Nanobody design against the RCK C-terminal domain of bll3471

The starting design was a 123-residue nanobody that lay with its CDR3 loop and one framework face against the RCK C-terminal domain of bll3471, an uncharacterized transporter from Bradyrhizobium diazoefficiens. Nothing was measured: all structures and outcomes here are computed predictions.

Target sequence: LKAIPGNVLDVLVDNRNLHGRSIRDVADRIGGDARGVFLRALTRHGREAPLSADTRVYVGDVMTLVGSTRNIERAAKQVGQ

Starting binder sequence: EVQLVESGGGLVQPGGSLRLSCAASGFTFSSYTMSWVRQAPGKGLEWIGRIDTGGSTNYNPSLKSLVTISRDNSKNTLYLQMNSLRAEDTATYYCARDLPGIKSPYLHVFDYWGQGTTVTVSS

In silico complex, binder last:
């Protein structure tokens, strides 16, 4: 990704309900204002994983979210809960 | 190498109209849903809308009356038509390629972005 200004939050995945689910499935489960949250990166063991719909998310991964503070916080509670 | 290059930005008077273009290369353009996103100075990113491979559009409800997204697959080009522009529409406008297989209305995922084109609406 090129530079994307805005509010950015790195969120540790610790919600066991997301473990082993594809990015497609995670995107369907994370609520909030659809206009407000973007997934910028998925990081595993300090390295960015390739972004594809079939890429699996695991506990211990870091999701980098971009959006308004309120919408990021809402999404983060679903990732880290 | 995937590239997205926006053009058509510039200075426009309030009430005016402008058509932005995004030239796509390095991938099969007709096989991807494409989006427009904007960022006003000092503000966060705002999703404008998308157009899928079949030509169906979905828009940010707050912008729906102001914008029209279209595509010309024979020219590998995505378009954004903006009408009745106001000072608050001043922003850098980006095209982005939607990650294939993501249809969620809640979380937007893009794997490539353009460099942006700047639109200034004079007061």
């Amino acid at each position: 990704l090129k530079a994307i200004p805005g509010n950015v939050l790195d969120v540790l995945v610790d919600n066991r309900n997301l473990h082993g689910r594809s990015i497609r499935d995670v995107a369907d489960r994370i609520g909030g204002d659809a206009r407000g949250v973007f997934l910028r990166a998925l990081t595993r063991h300090g390295r960015e994983a390739p972004l594809s719909a079939d890429t699996r998310v695991y506990v211990g991964d870091v999701m980098t979210l971009v959006g308004s503070t309120r919408n990021i916080e809402r999404a983060a509670k679903q990732v880290g809960q | 190498e995937v590239q997205l290059v926006e053009s058509g930005g510039g200075l426009v008077q309030p009430g005016g109209s402008l058509r932005l273009s995004c030239a796509a290369s390095g991938f099969t353009f007709s096989s991807y849903t494409m989006s427009w996103v904007r960022q006003a100075p000092g503000k966060g990113l705002e999703w404008i809308g998308r157009i899928d491979t079949g030509g169906s559009t979905n828009y940010n409800p707050s912008l729906k009356s102001l914008v029209t997204i279209s595509r010309d697959n024979s020219k590998n080009t995505l378009y954004l038509q903006m009408n009745s522009l106001r000072a608050e529409d001043t922003a850098t406008y980006y095209c982005a390629r939607d990650l294939p297989g993501i249809k969620s209305p809640y979380l937007h995922v893009f794997d490539y972005w353009g460099q942006g084109t700047t639109v200034t609406v004079s007061s």

Numbering is sequential along each chain, with no antibody scheme. Binder framework residues Val37, Leu45, Trp47 and Trp113 gathered around target Phe38. In CDR3, Gly101 and Ile102 met the target helix carrying Ile23 and Arg24, Leu107 reached between target Ala27 and Leu39, and His108 made backbone hydrogen bonds with target Val37 and Leu39. Each round was compared with the reference, the best design up to that point.

Round 1 tried G101E+L107V, and the predicted call was binding sharply down. Binder Gly101 had hydrogen-bonded through its backbone to target Arg24, while Leu107 had touched target Ala27, Val37, Phe38 and Leu39. The variant could not be placed reliably, leaving no new contacts to interpret, and this round could not separate the edits.

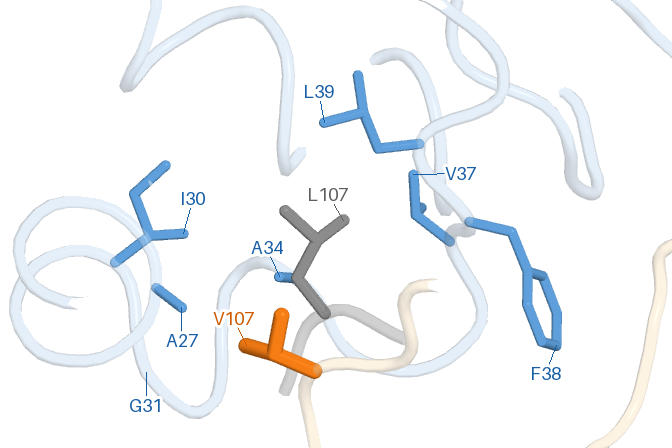
L107V near target Ala27, Val37, Phe38 and Leu39, with the old side chain gray, the new one orange and target residues blue. Dashes in these pictures mark polar contacts in a single prediction; the description keeps to bonds found in a majority of the models.

In round 2, grafting S104Y+Y106A onto the reference loosened its predicted grip. Binder Ser104 had hydrogen-bonded to the backbone of target Ala27, whereas Tyr104 found no lasting partner. Ala106 kept target Gly31 and added Gly32 and Ala34. Losing the serine's bond may have mattered, but neither edit was tested alone.

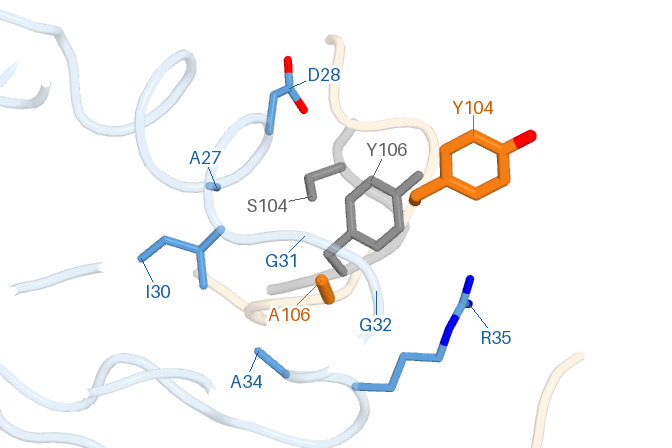
S104Y+Y106A beside target Ala27, Gly31, Gly32 and Ala34.

When round 3 made L107F, predicted binding stayed about level. The ring kept target Ala27 and Leu39 but traded Val37 and Phe38 for Ile30 and Ala34, and binder His108 lost its backbone bond to target Val37. Gains and losses plausibly cancelled, and the edit was not kept.

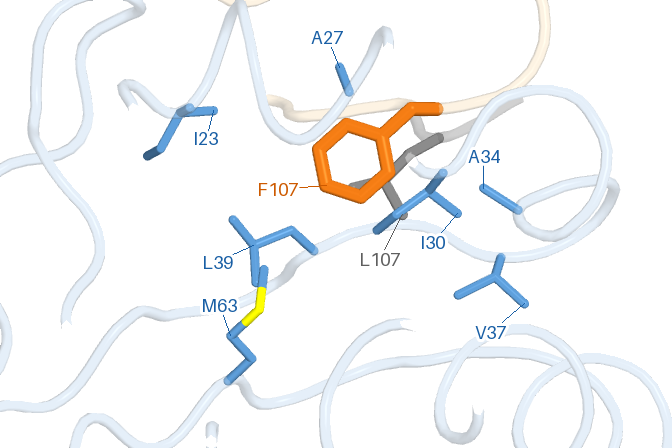
L107F among target Ala27, Ile30, Ala34, Val37 and Leu39.

The entry for round 4, F110W, was unfavorable for predicted binding. Tryptophan touched target Phe38 as phenylalanine had, but binder Val37 and Trp113 both lost that contact. The bulkier ring may have crowded its framework neighbors away.

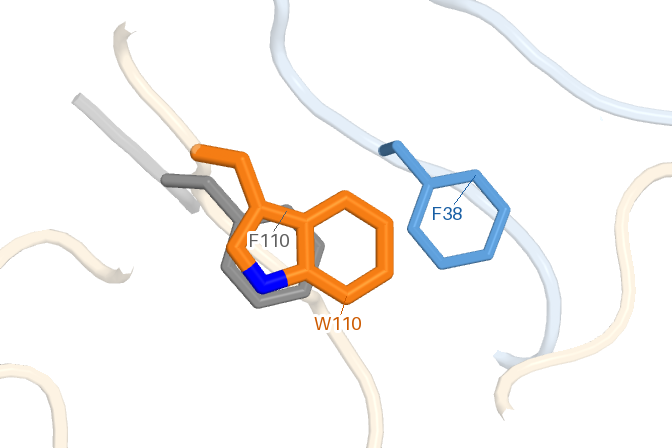
F110W next to target Phe38.

For L107V alone, in round 5, the call was a steep fall in predicted binding, with no dependable placement on the target. Valine is shorter than leucine and branches nearer the backbone, so it probably could not span the hydrophobic gap between target Ala27 and Leu39. This edit would have sufficed to explain round 1.

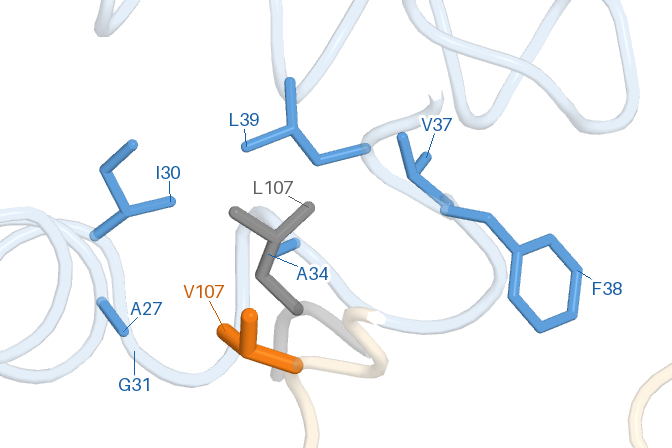
L107V with target Ala27, Ala34, Val37, Phe38 and Leu39.

Adding I102L+K103N in round 6 improved the modelled grip, and both edits entered the reference. Leu102 touched target Ile23 and Arg24 as isoleucine had, though not Ala53 in this model, and neither residue at binder position 103 made a persistent contact. The contacts did not explain the gain, and neither edit could be credited alone.

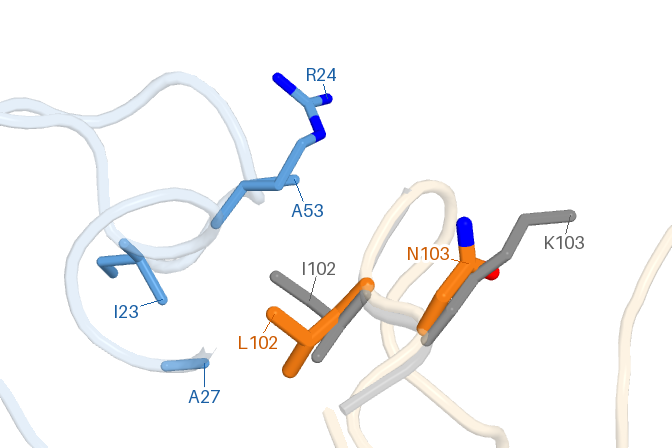
I102L+K103N with target Ile23, Arg24, Ala27 and Ala53.

With F110M in round 7, predicted binding went up, and the edit was carried forward. Methionine lay against target Phe38, as phenylalanine had. Given the tryptophan result, a flexible side chain may have suited this crowded spot better than a rigid ring.

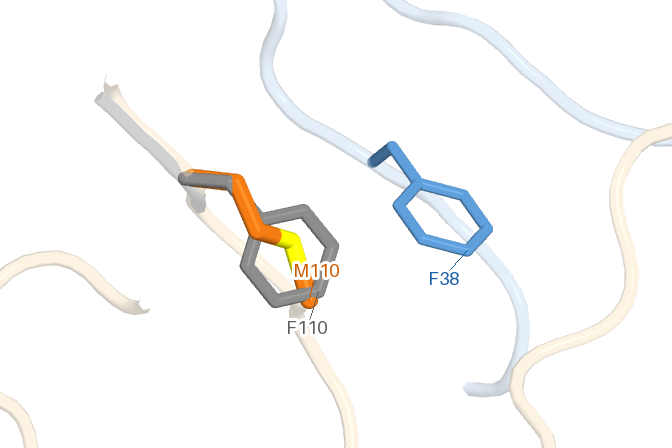
F110M next to target Phe38.

Round 8's entry, L102Y+Y106K, was strongly unfavorable in the prediction. In the reference, binder Tyr106 now lay along target Gly31, Gly32, Ala34 and Arg35, with a backbone bond to Gly36; lysine kept only Gly31. Tyr102 touched target Ala27 in place of Ala53, which Leu102 had regained. Framework contacts with target Ile4 and Pro5 also suffered. Losing the ring at 106 was a plausible cause, though not an isolated one.

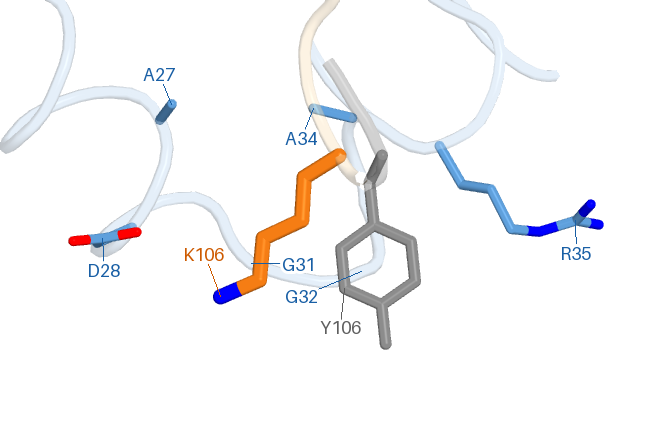
Y106K beside target Gly31, Gly32, Ala34 and Arg35.

The call for V109F in round 9 was predicted binding far down. Valine had touched only target Leu39, and phenylalanine added Ile23 and Leu51. However, binder Gln39 let go of target Pro5, and binder Leu45 of target Ile4. The ring may have levered the nanobody into a poorer seat despite its extra contacts.

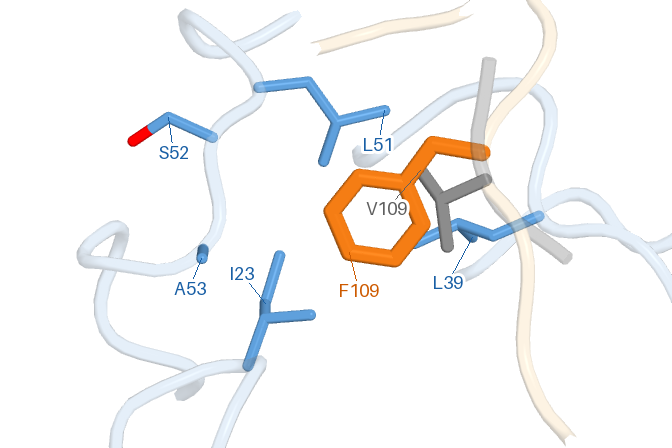
V109F among target Ile23, Leu39 and Leu51.

Putting Y106L into the reference in round 10 greatly loosened the computed grip. Leucine kept target Gly31 and Gly32 but lost Ala34, Arg35 and the backbone bond to Gly36, and the framework losses of round 8 recurred. A flat ring probably covered this glycine-rich surface better than a branched chain.

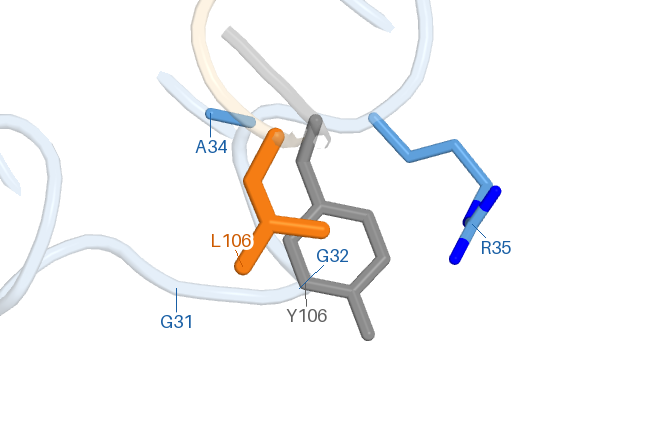
Y106L beside target Gly31, Gly32, Ala34 and Arg35.

When round 11 made G101F+L107F, predicted binding rose, and the pair joined the reference. Phe101 kept the backbone bond to target Arg24 and added nonpolar contact with Ile23, Leu51, Ser52 and Ala53. Binder Leu107 had by then been touching target Ala27, Ala34 and Val37; Phe107 also reached Ile30, Phe38, Leu39 and Leu65. The nanobody shifted, gaining a backbone bond from Met110 to target Leu39 while its Gln39 left target Pro5 and its Leu45 left Ile4, so those framework contacts appeared dispensable. L107F had been neutral on the starting design, suggesting that the gain depended on Phe101 or on the edits kept in between.

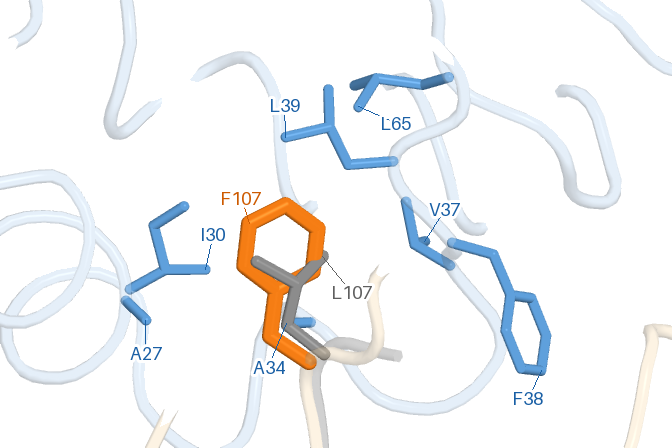
L107F among target Ala27, Ile30, Ala34, Val37, Phe38, Leu39 and Leu65.

The round 12 entry, L102Q, was very unfavorable for modelled binding. Glutamine stayed against target Arg24 and Ala27 but lost Ile23, and binder Phe107 withdrew from target Val37, Phe38 and Leu65. A polar amide was likely a poor substitute for leucine beside the hydrophobic Ile23.

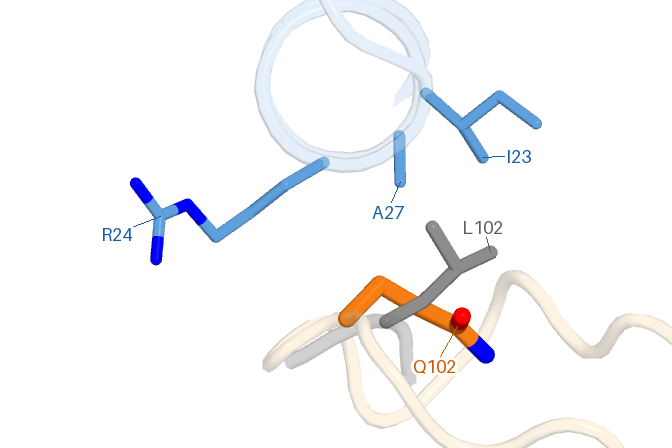
L102Q against target Ile23, Arg24 and Ala27.

For F101L in round 13, the predicted call was binding down. Leucine retained target Leu51, Ser52 and Ala53 but lost Ile23 and the bond to Arg24, and binder Phe107 gave up the same contacts as in round 12. The ring seemed better able to bridge the target's helix and loop.

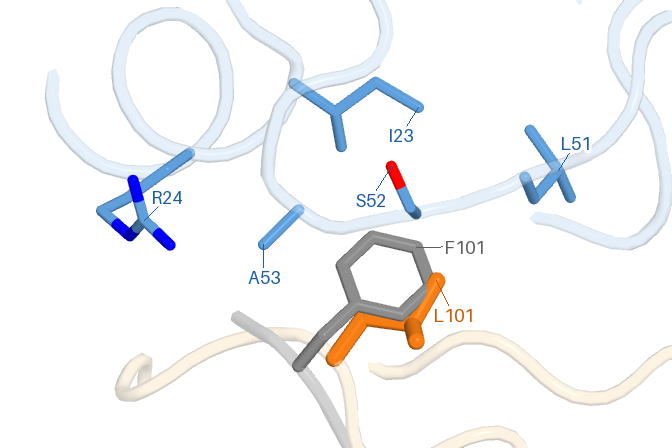
F101L with target Ile23, Arg24, Leu51, Ser52 and Ala53.

Grafting F101M onto the reference in round 14 weakened its predicted hold. Methionine likewise kept the target loop but missed Ile23 and Arg24, with the same losses at binder Phe107. Hydrophobicity alone was apparently not enough to match phenylalanine here.

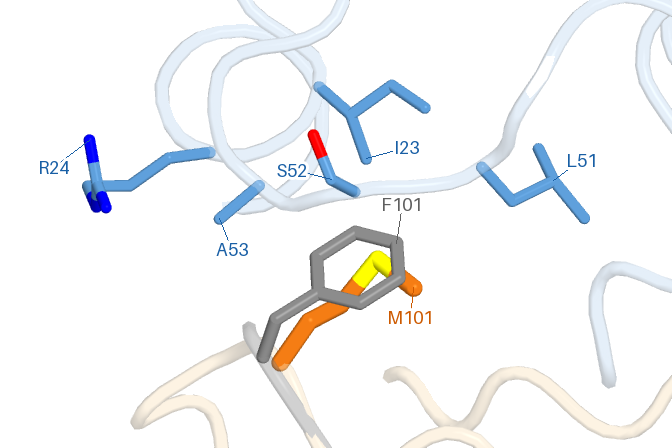
F101M with target Ile23, Arg24, Leu51, Ser52 and Ala53.

With Y112P in round 15, expected binding dropped steeply. Tyrosine had rested against target Lys2, whereas proline had no stable contact, and binder Phe107 lost target Phe38. A new salt bridge from binder Asp111 to target Arg40 did not compensate. Proline's constrained backbone may also have distorted the base of CDR3.

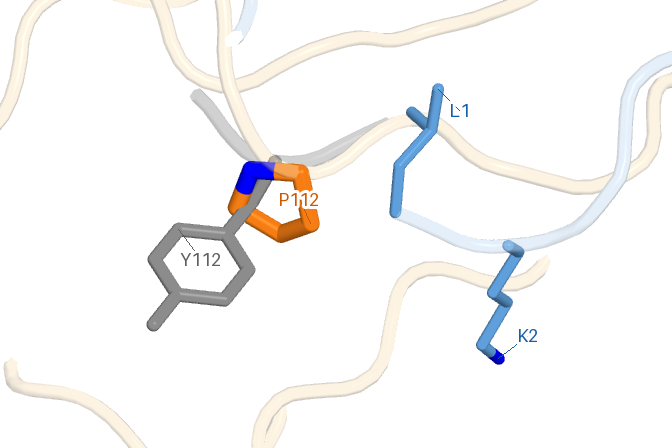
Y112P near target Leu1 and Lys2.

The entry for round 16, L102D+Y112W, was heavily unfavorable for predicted binding. Asp102 gave up leucine's contacts with target Ile23, Arg24 and Ala27 and placed a negative charge near target Asp28. Trp112 did not keep target Lys2, and binder Phe107 again lost target Val37, Phe38 and Leu65. Charge repulsion was a likely contributor, but the edits were not separated.

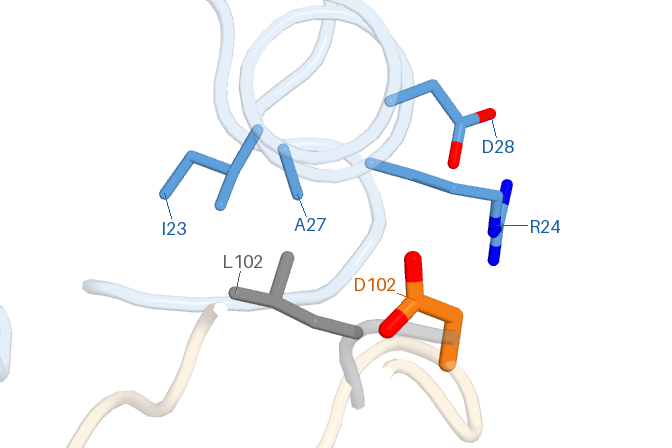
L102D near target Ile23, Arg24, Ala27 and Asp28.

The best design overall came from round 11 and carried G101F+I102L+K103N+L107F+F110M. It was predicted to bind far better than the start, with a confidently modelled interface.

Final binder sequence: EVQLVESGGGLVQPGGSLRLSCAASGFTFSSYTMSWVRQAPGKGLEWIGRIDTGGSTNYNPSLKSLVTISRDNSKNTLYLQMNSLRAEDTATYYCARDLPFLNSPYFHVMDYWGQGTTVTVSS

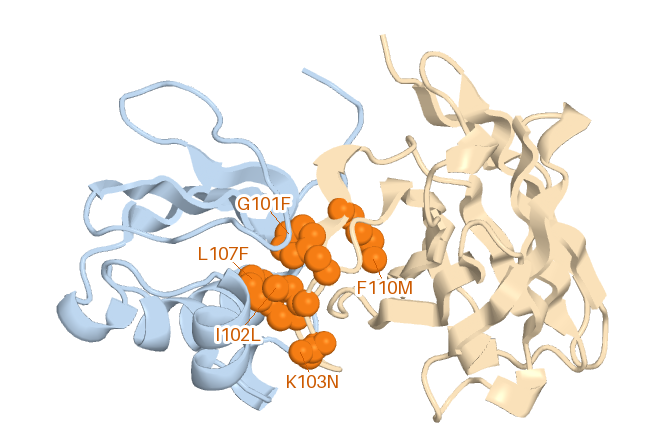
The whole final complex, with the target pale blue, the binder pale orange and side chains that differ from the start as orange spheres.

The predictions favored a largely hydrophobic interface, with binder Val37, Leu45, Trp47 and Trp113 around target Phe38, a flexible methionine beside them at 110, and backbone bonds from binder 108 and 110 to target Leu39. Elsewhere in CDR3, they favored phenylalanine at 101 to bridge helix and loop, paired with phenylalanine at 107 between helix and strand, along with leucine at 102, a small valine at 109 and tyrosines at 106 and 112. They disfavored shortening binder 107 to valine, polar or acidic side chains at 102, removing the rings at 101 or 106, extra bulk at 109 or 110, and proline at 112.